Researcher: The target is a DUF2019 domain-containing protein from Micrococcaceae: MTLNTEEIRERYRKLALEWDASKDDPKKANRAFKKHHSFYKEIRNLESGRIAIELLREDPAPVVRLLAATHCLPFDPGPSEKVLTELEGGVGTYAVDAKYTLINFRSGTLNLDW

The starting nanobody, numbered sequentially along its chain, is: QVQLQESGGGLVQAGGSLRLSCAASGSISSFNFMGWYRQAPGKEREFVAAILSSGSTIYADSVKGRFTISRDNAKNTVYLQMNSLKPEDTAVYYCAVGIYLGAGLYYWGQGTQVTVSS

Modeller: All structures and binding outcomes here are computed predictions, not measurements.

Researcher: I claim that changing the binder's Phe31 to Glu and Gly98 to Ile improves on the starting design. Do you agree?

Modeller: I disagree; predicted binding is weaker. Phe31 in CDR1 rests against the target's Trp114, which Gly98 in CDR3 just grazes. The variant has no reliable pose, so I can only infer that charge or bulk is unwelcome near that ring. The start remains the working design.

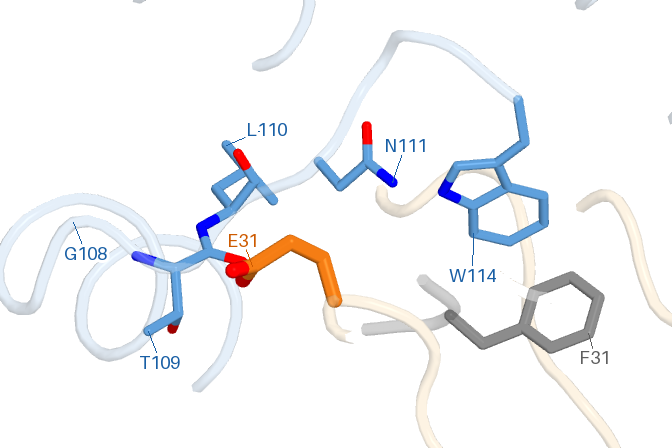
Phe31 to Glu near the target's Trp114, overlaid on the earlier pose, with old side chains gray, new ones orange and target residues blue. The close-ups each come from a single predicted structure, whose polar contacts are dashed; a bond that most other predictions lack is treated as absent in the text.

Researcher: My colleague thinks Tyr100 to Phe with Tyr106 to His weakens binding. Is that true?

Modeller: No, predicted binding is comparable, and the working design stays. In CDR3, Tyr100 lies against the target's Trp19, Phe33, Leu66, Leu67, Thr70 and Asp97; Phe keeps only Phe33. His106 retains a backbone hydrogen bond to the target's Asn30 but loses the tyrosine's packing. The pose shifts, and the binder's Leu105 now meets the target's Asn30, Phe33 and Trp114, perhaps compensating.

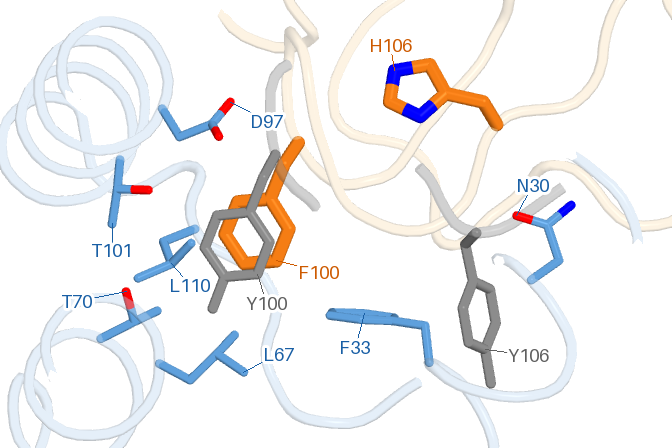
Tyr100 to Phe and Tyr106 to His, with the target's Asn30, Phe33, Leu67 and Asp97.

Researcher: Is the effect of Gly102 to Glu with Ala103 to Leu positive, negative or null?

Modeller: Positive, by prediction, so this becomes the working design. Both sit in CDR3. Gly102 offered only a backbone hydrogen bond to the target's Asp97; Glu adds hydrogen bonds to the target's backbone from Tyr94 through Asp97, which may outweigh the like charge of Asp97. Leu103 keeps alanine's contacts with the target's Trp19 and Tyr94 and reaches Val63 and Leu67, plausibly filling a hydrophobic patch. I can't divide the credit.

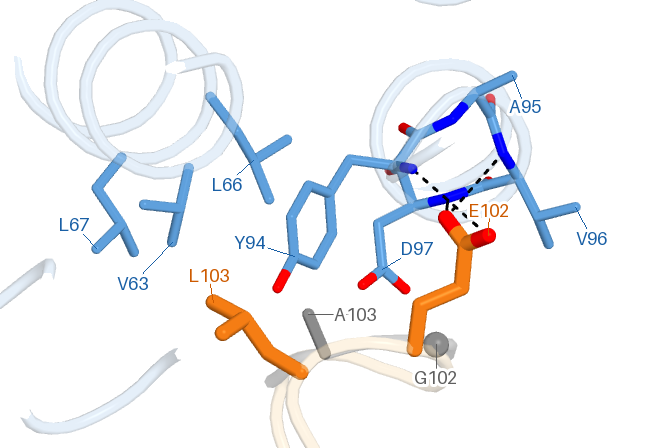
Gly102 to Glu and Ala103 to Leu, with the target's Val63, Leu67 and Tyr94 through Asp97.

Researcher: Is Asn32 to Asp with Tyr106 to Ser predicted to strengthen or weaken binding?

Modeller: To weaken it. Asn32 in CDR1 hydrogen-bonds to the target's Asn104 and the backbone of Asn111, while Tyr106 now leans on the target's Phe33. No dependable pose emerges. Aspartate lacks asparagine's side-chain hydrogen-bond donor, which may matter, though serine also gives up a ring.

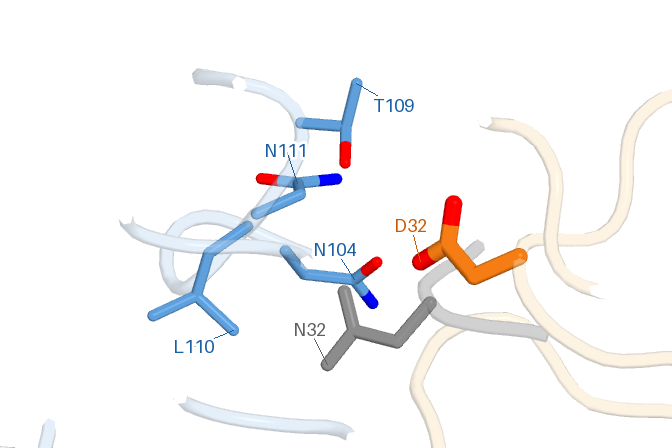
Asn32 to Asp, with the target's Asn104 and Asn111.

Researcher: Which direction does affinity move with Ile99 to Val and Tyr106 to Arg?

Modeller: Downward, in the prediction. Val99 in CDR3 still touches the target's Trp114, as isoleucine did. Arg106 trades packing on the target's Phe33 for a backbone hydrogen bond to Asn30, and the binder's Leu105 gains contacts. These exchanges don't clearly explain the decline.

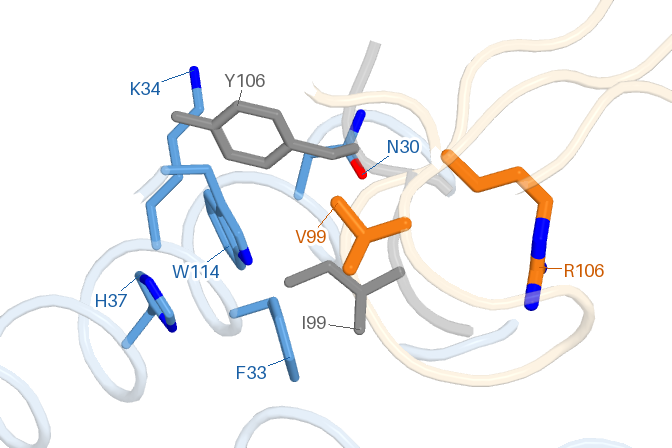
Ile99 to Val and Tyr106 to Arg, with the target's Asn30, Phe33 and Trp114.

Researcher: Does Phe31 to Ser with Asn32 to Asp enhance binding?

Modeller: No, it reduces predicted binding, and the pose is uncertain. The changes remove the ring that meets the target's Trp114 and the amide that bonds to its Asn111 backbone. Both CDR1 positions have appeared in weaker variants before, so I suspect they help anchor the loop.

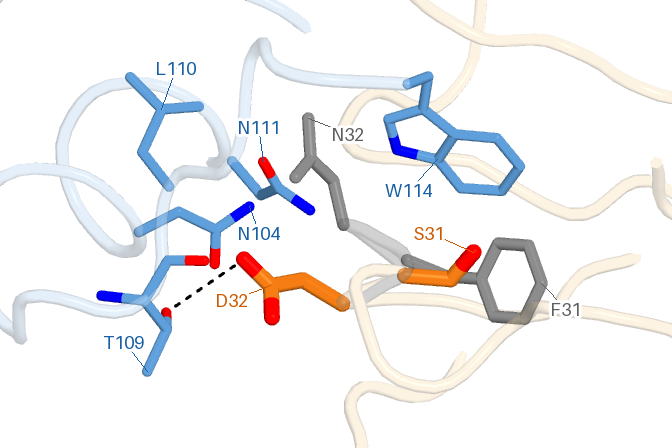
Phe31 to Ser and Asn32 to Asp, with the target's Asn104, Asn111 and Trp114.

Researcher: I claim Ser30 to Asn with Tyr100 to Ile beats the working design. Agree or disagree?

Modeller: Disagree; it is predicted to bind far worse, with no trustworthy pose. Ser30 in CDR1 bonds to the target's Asn111 through its backbone, which asparagine could also do. My suspicion therefore leans toward the binder's Tyr100, whose flat ring spans the target's Trp19, Leu66, Leu67 and Asp97 in a way branched isoleucine may not.

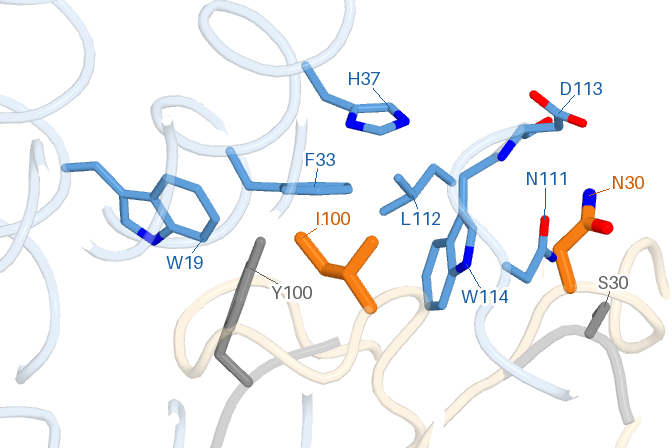
Ser30 to Asn and Tyr100 to Ile, overlaid on the earlier pose, with the target's Trp19, Phe33 and Asn111.

Researcher: My colleague expects Asn32 to Met with Gly98 to Leu to bind more poorly. Your opinion?

Modeller: The prediction agrees, by a large margin, and gives no convincing pose. Methionine cannot replace the side-chain hydrogen bond from Asn32 to the target's Asn111 backbone. Leucine adds bulk where glycine barely reaches the target's Trp114, and might restrict how CDR3 bends.

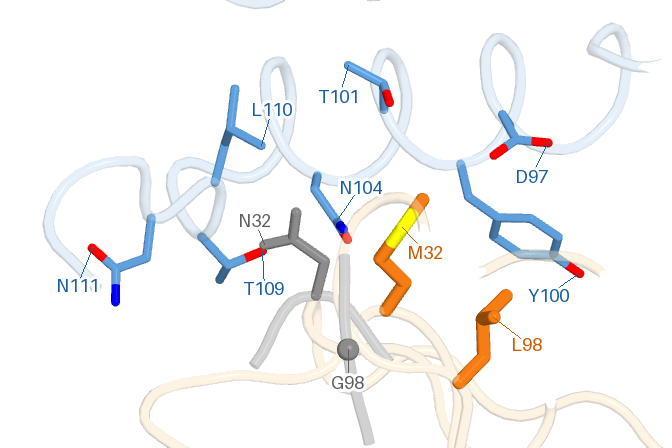
Asn32 to Met and Gly98 to Leu, with the target's Tyr100, Asn104 and Asn111.

Researcher: Is Gly98 to Ala with Tyr100 to Ile positive, negative or null for affinity?

Modeller: Strongly negative, as modelled, and the pose is unresolved. The binder again loses the ring lying against the target's Trp19, Leu66 and Leu67. Isoleucine here has already appeared in a much weaker variant, so I can't tell whether the small addition at position 98 does any harm itself.

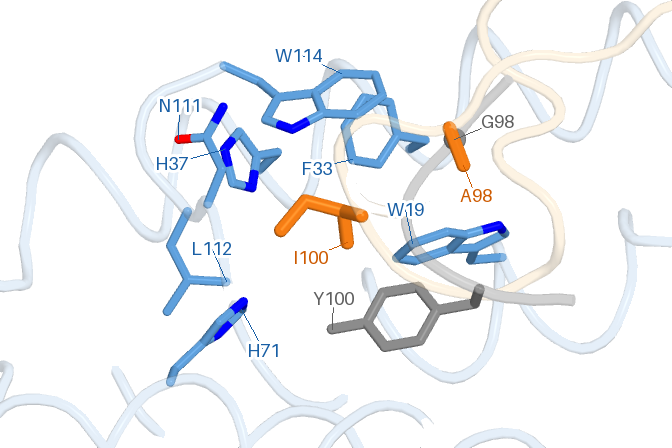
Gly98 to Ala and Tyr100 to Ile, overlaid on the earlier pose, with the target's Trp19, Phe33 and Trp114.

Researcher: Should Leu52 to Thr with Tyr100 to Leu strengthen or weaken binding?

Modeller: It is predicted to weaken it, again without a firm pose. Leu52 in CDR2 packs against the target's own Tyr100, and threonine offers less hydrophobic surface. At the binder's position 100, phenylalanine was tolerated while isoleucine and leucine appear only in weaker variants, suggesting a preference for a ring.

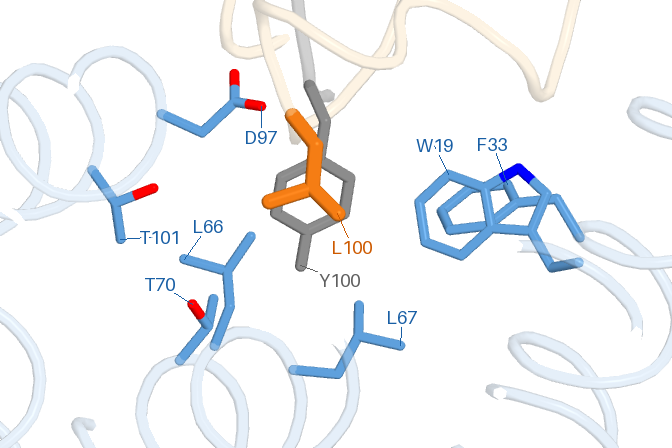
Tyr100 to Leu, with the target's Trp19, Leu66, Leu67 and Asp97.

Researcher: Which way does affinity go with Leu52 to Phe and Ile99 to Pro?

Modeller: Sharply upward, by prediction, making this the working design. Phe52 keeps the contact with the target's Tyr100, now between aromatic residues. Pro99 touches the target's Phe33 as well as Trp114, and may stiffen CDR3 in a useful shape. The binder's Ser54 also gains packing on the target's Ile103 and a hydrogen bond to Asn104. Either change could be responsible.

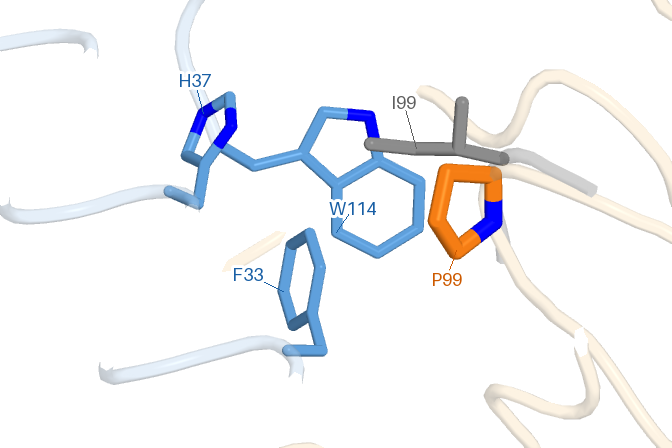
Ile99 to Pro, with the target's Phe33, His37 and Trp114.

Researcher: Does Phe52 to Ile with Glu102 to Phe enhance binding?

Modeller: No, predicted binding falls steeply. Ile52 keeps the target's Tyr100 and even adds Ile103 and Asn104. Phe102 packs against the target's Thr93 and Val96 but loses glutamate's hydrogen bonds to the backbone of Ala95 through Asp97, and CDR1 loses contacts with Trp114. Hydrophobic packing seems a poor substitute for those bonds.

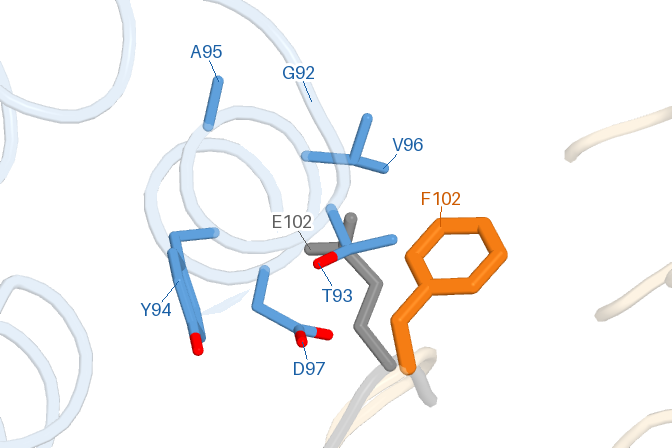
Glu102 to Phe, with the target's Thr93 through Asp97.

Researcher: I claim Ser54 to Glu with Glu102 to Asn makes a better binder. Do you agree?

Modeller: No; the prediction is far worse and offers no credible pose. Ser54 in CDR2 fits against the target's Ile103 and bonds to Asn104, where glutamate may be too large. Asn102 is polar but shorter and neutral, so it may not hold the target's backbone near Ala95 as glutamate does.

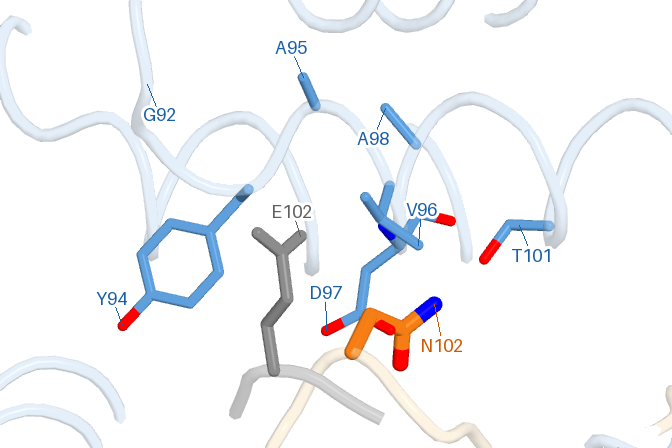
Glu102 to Asn, overlaid on the earlier pose, with the target's Tyr94 through Asp97.

Researcher: My colleague believes Gly98 to Phe with Tyr106 to Arg binds more poorly. Is that so?

Modeller: Yes, much more poorly in the prediction, and in a different pose. Position 98 goes from grazing the target's Trp114 to packing on its Tyr100. Arg106 keeps the backbone bond to the target's Asn30 and forms a salt bridge with Asp97. Attractive new contacts evidently need not repay a rearranged interface.

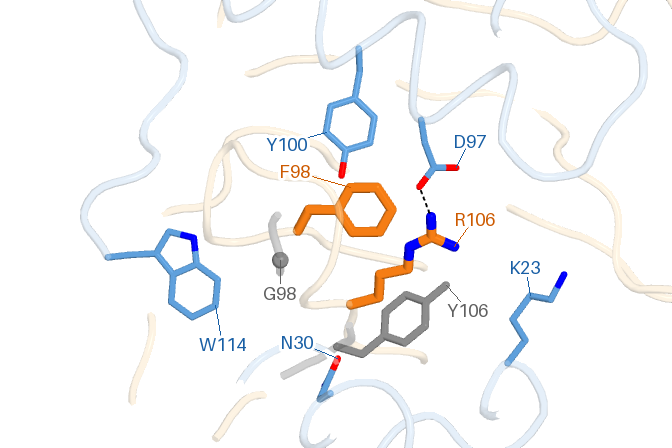
Gly98 to Phe and Tyr106 to Arg, with the target's Asn30, Asp97, Tyr100 and Trp114.

Researcher: Is the effect of Leu105 to Gly with Tyr106 to Asp positive, negative or null?

Modeller: The predicted effect is positive, and this becomes the working design. In CDR3, Gly105 gives up leucine's packing on the target's Trp19, Asn30 and Phe33 but makes a backbone hydrogen bond to Asn30; Asp106 keeps tyrosine's backbone bond there. The binder's Pro99 now reaches the target's Trp19, so removing bulk may let the loop settle closer. Nearby target lysines might favor aspartate, though no salt bridge appears.

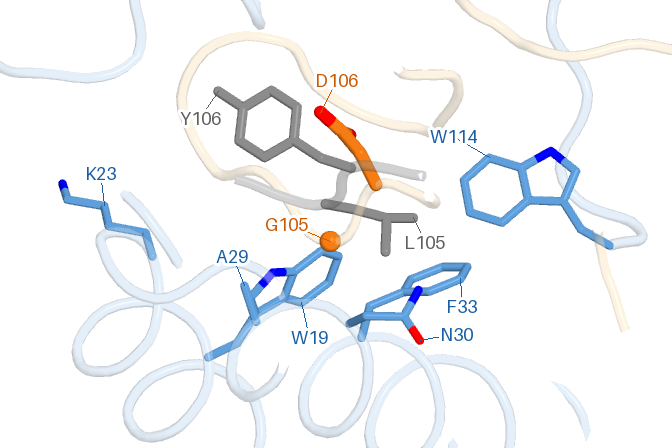
Leu105 to Gly and Tyr106 to Asp, with the target's Trp19, Lys23, Asn30 and Phe33.

Researcher: Is Ser53 to Asn with Gly104 to Glu expected to strengthen or weaken binding?

Modeller: To weaken it greatly, by prediction. Ser53 in CDR2 hydrogen-bonds to the target's Asn104 and Thr109; asparagine keeps only the Thr109 packing and backbone bond. In CDR3, position 104 goes from brushing the target's Trp19 to packing on Pro26, and the binder's Gly105 loses its bond to the target's Asn30. Both sites may need small residues.

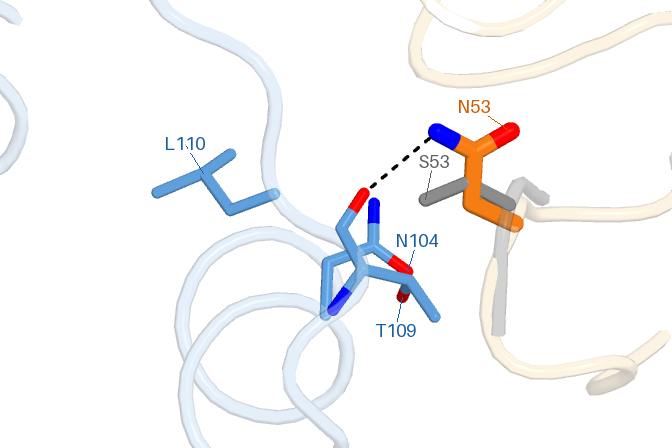
Ser53 to Asn, with the target's Asn104, Thr109 and Leu110.

Researcher: Where does affinity move with Phe52 to Tyr and Ser56 to Leu?

Modeller: Far downward, as predicted. Both CDR2 positions still touch the target's Tyr100, and Leu56 adds Ile103. However, the binder's Asn32, Ser53 and Ser54 lose packing on the target's Asn111, Thr109 and Ile103, respectively. The extra bulk may nudge these loops out of place.

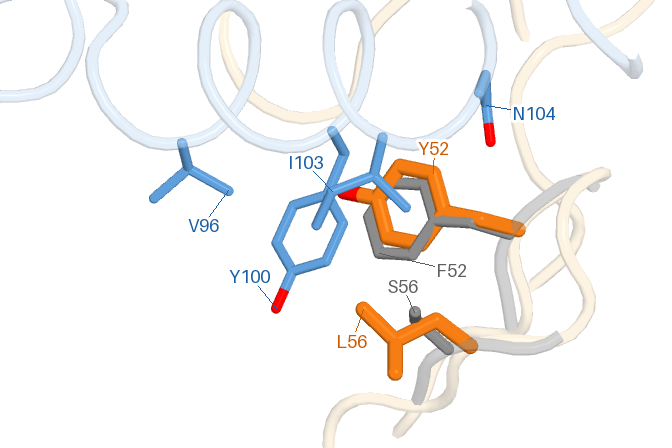
Phe52 to Tyr and Ser56 to Leu, with the target's Tyr100, Ile103 and Asn104.

Researcher: Which design is best overall, and what does this target want?

Modeller: The best carries Leu52 to Phe, Ile99 to Pro, Gly102 to Glu, Ala103 to Leu, Leu105 to Gly and Tyr106 to Asp. It has a confidently modelled interface and far better predicted binding than the start: QVQLQESGGGLVQAGGSLRLSCAASGSISSFNFMGWYRQAPGKEREFVAAIFSSGSTIYADSVKGRFTISRDNAKNTVYLQMNSLKPEDTAVYYCAVGPYLELGGDYWGQGTQVTVSS

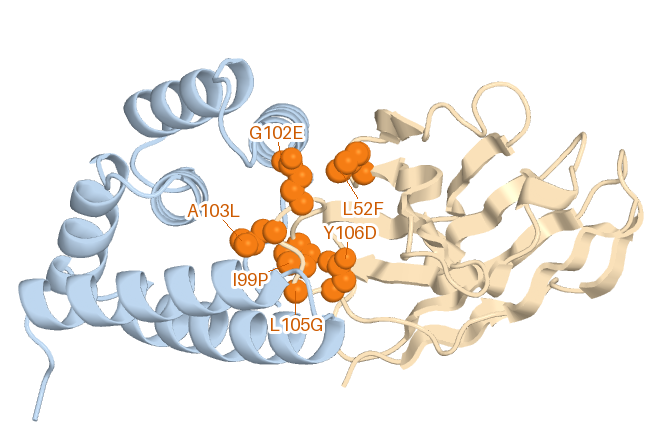
The final complex, with the target pale blue, the binder pale orange and side chains that differ from the start as orange spheres.

Modeller: Changes came in pairs, so individual preferences are inferences. In CDR3, the predictions favor Pro99, a ring at 100 and Leu103 against the target's hydrophobic face around Trp19, Phe33 and Leu67. They favor Glu102 bonding to the target's backbone from Tyr94 to Asp97, and Gly105 and Asp106 presenting their backbones to its Asn30. In CDR2 and CDR1, they favor Phe52 against the target's Tyr100, with small polar Ser53, Ser54 and Asn32 bonding to its Asn104, Thr109 and Asn111.

They argue against replacing the binder's Phe31, Asn32 or Glu102, putting aliphatic residues at 100 or arginine at 106, and enlarging Gly98, Gly104 or the CDR2 serines.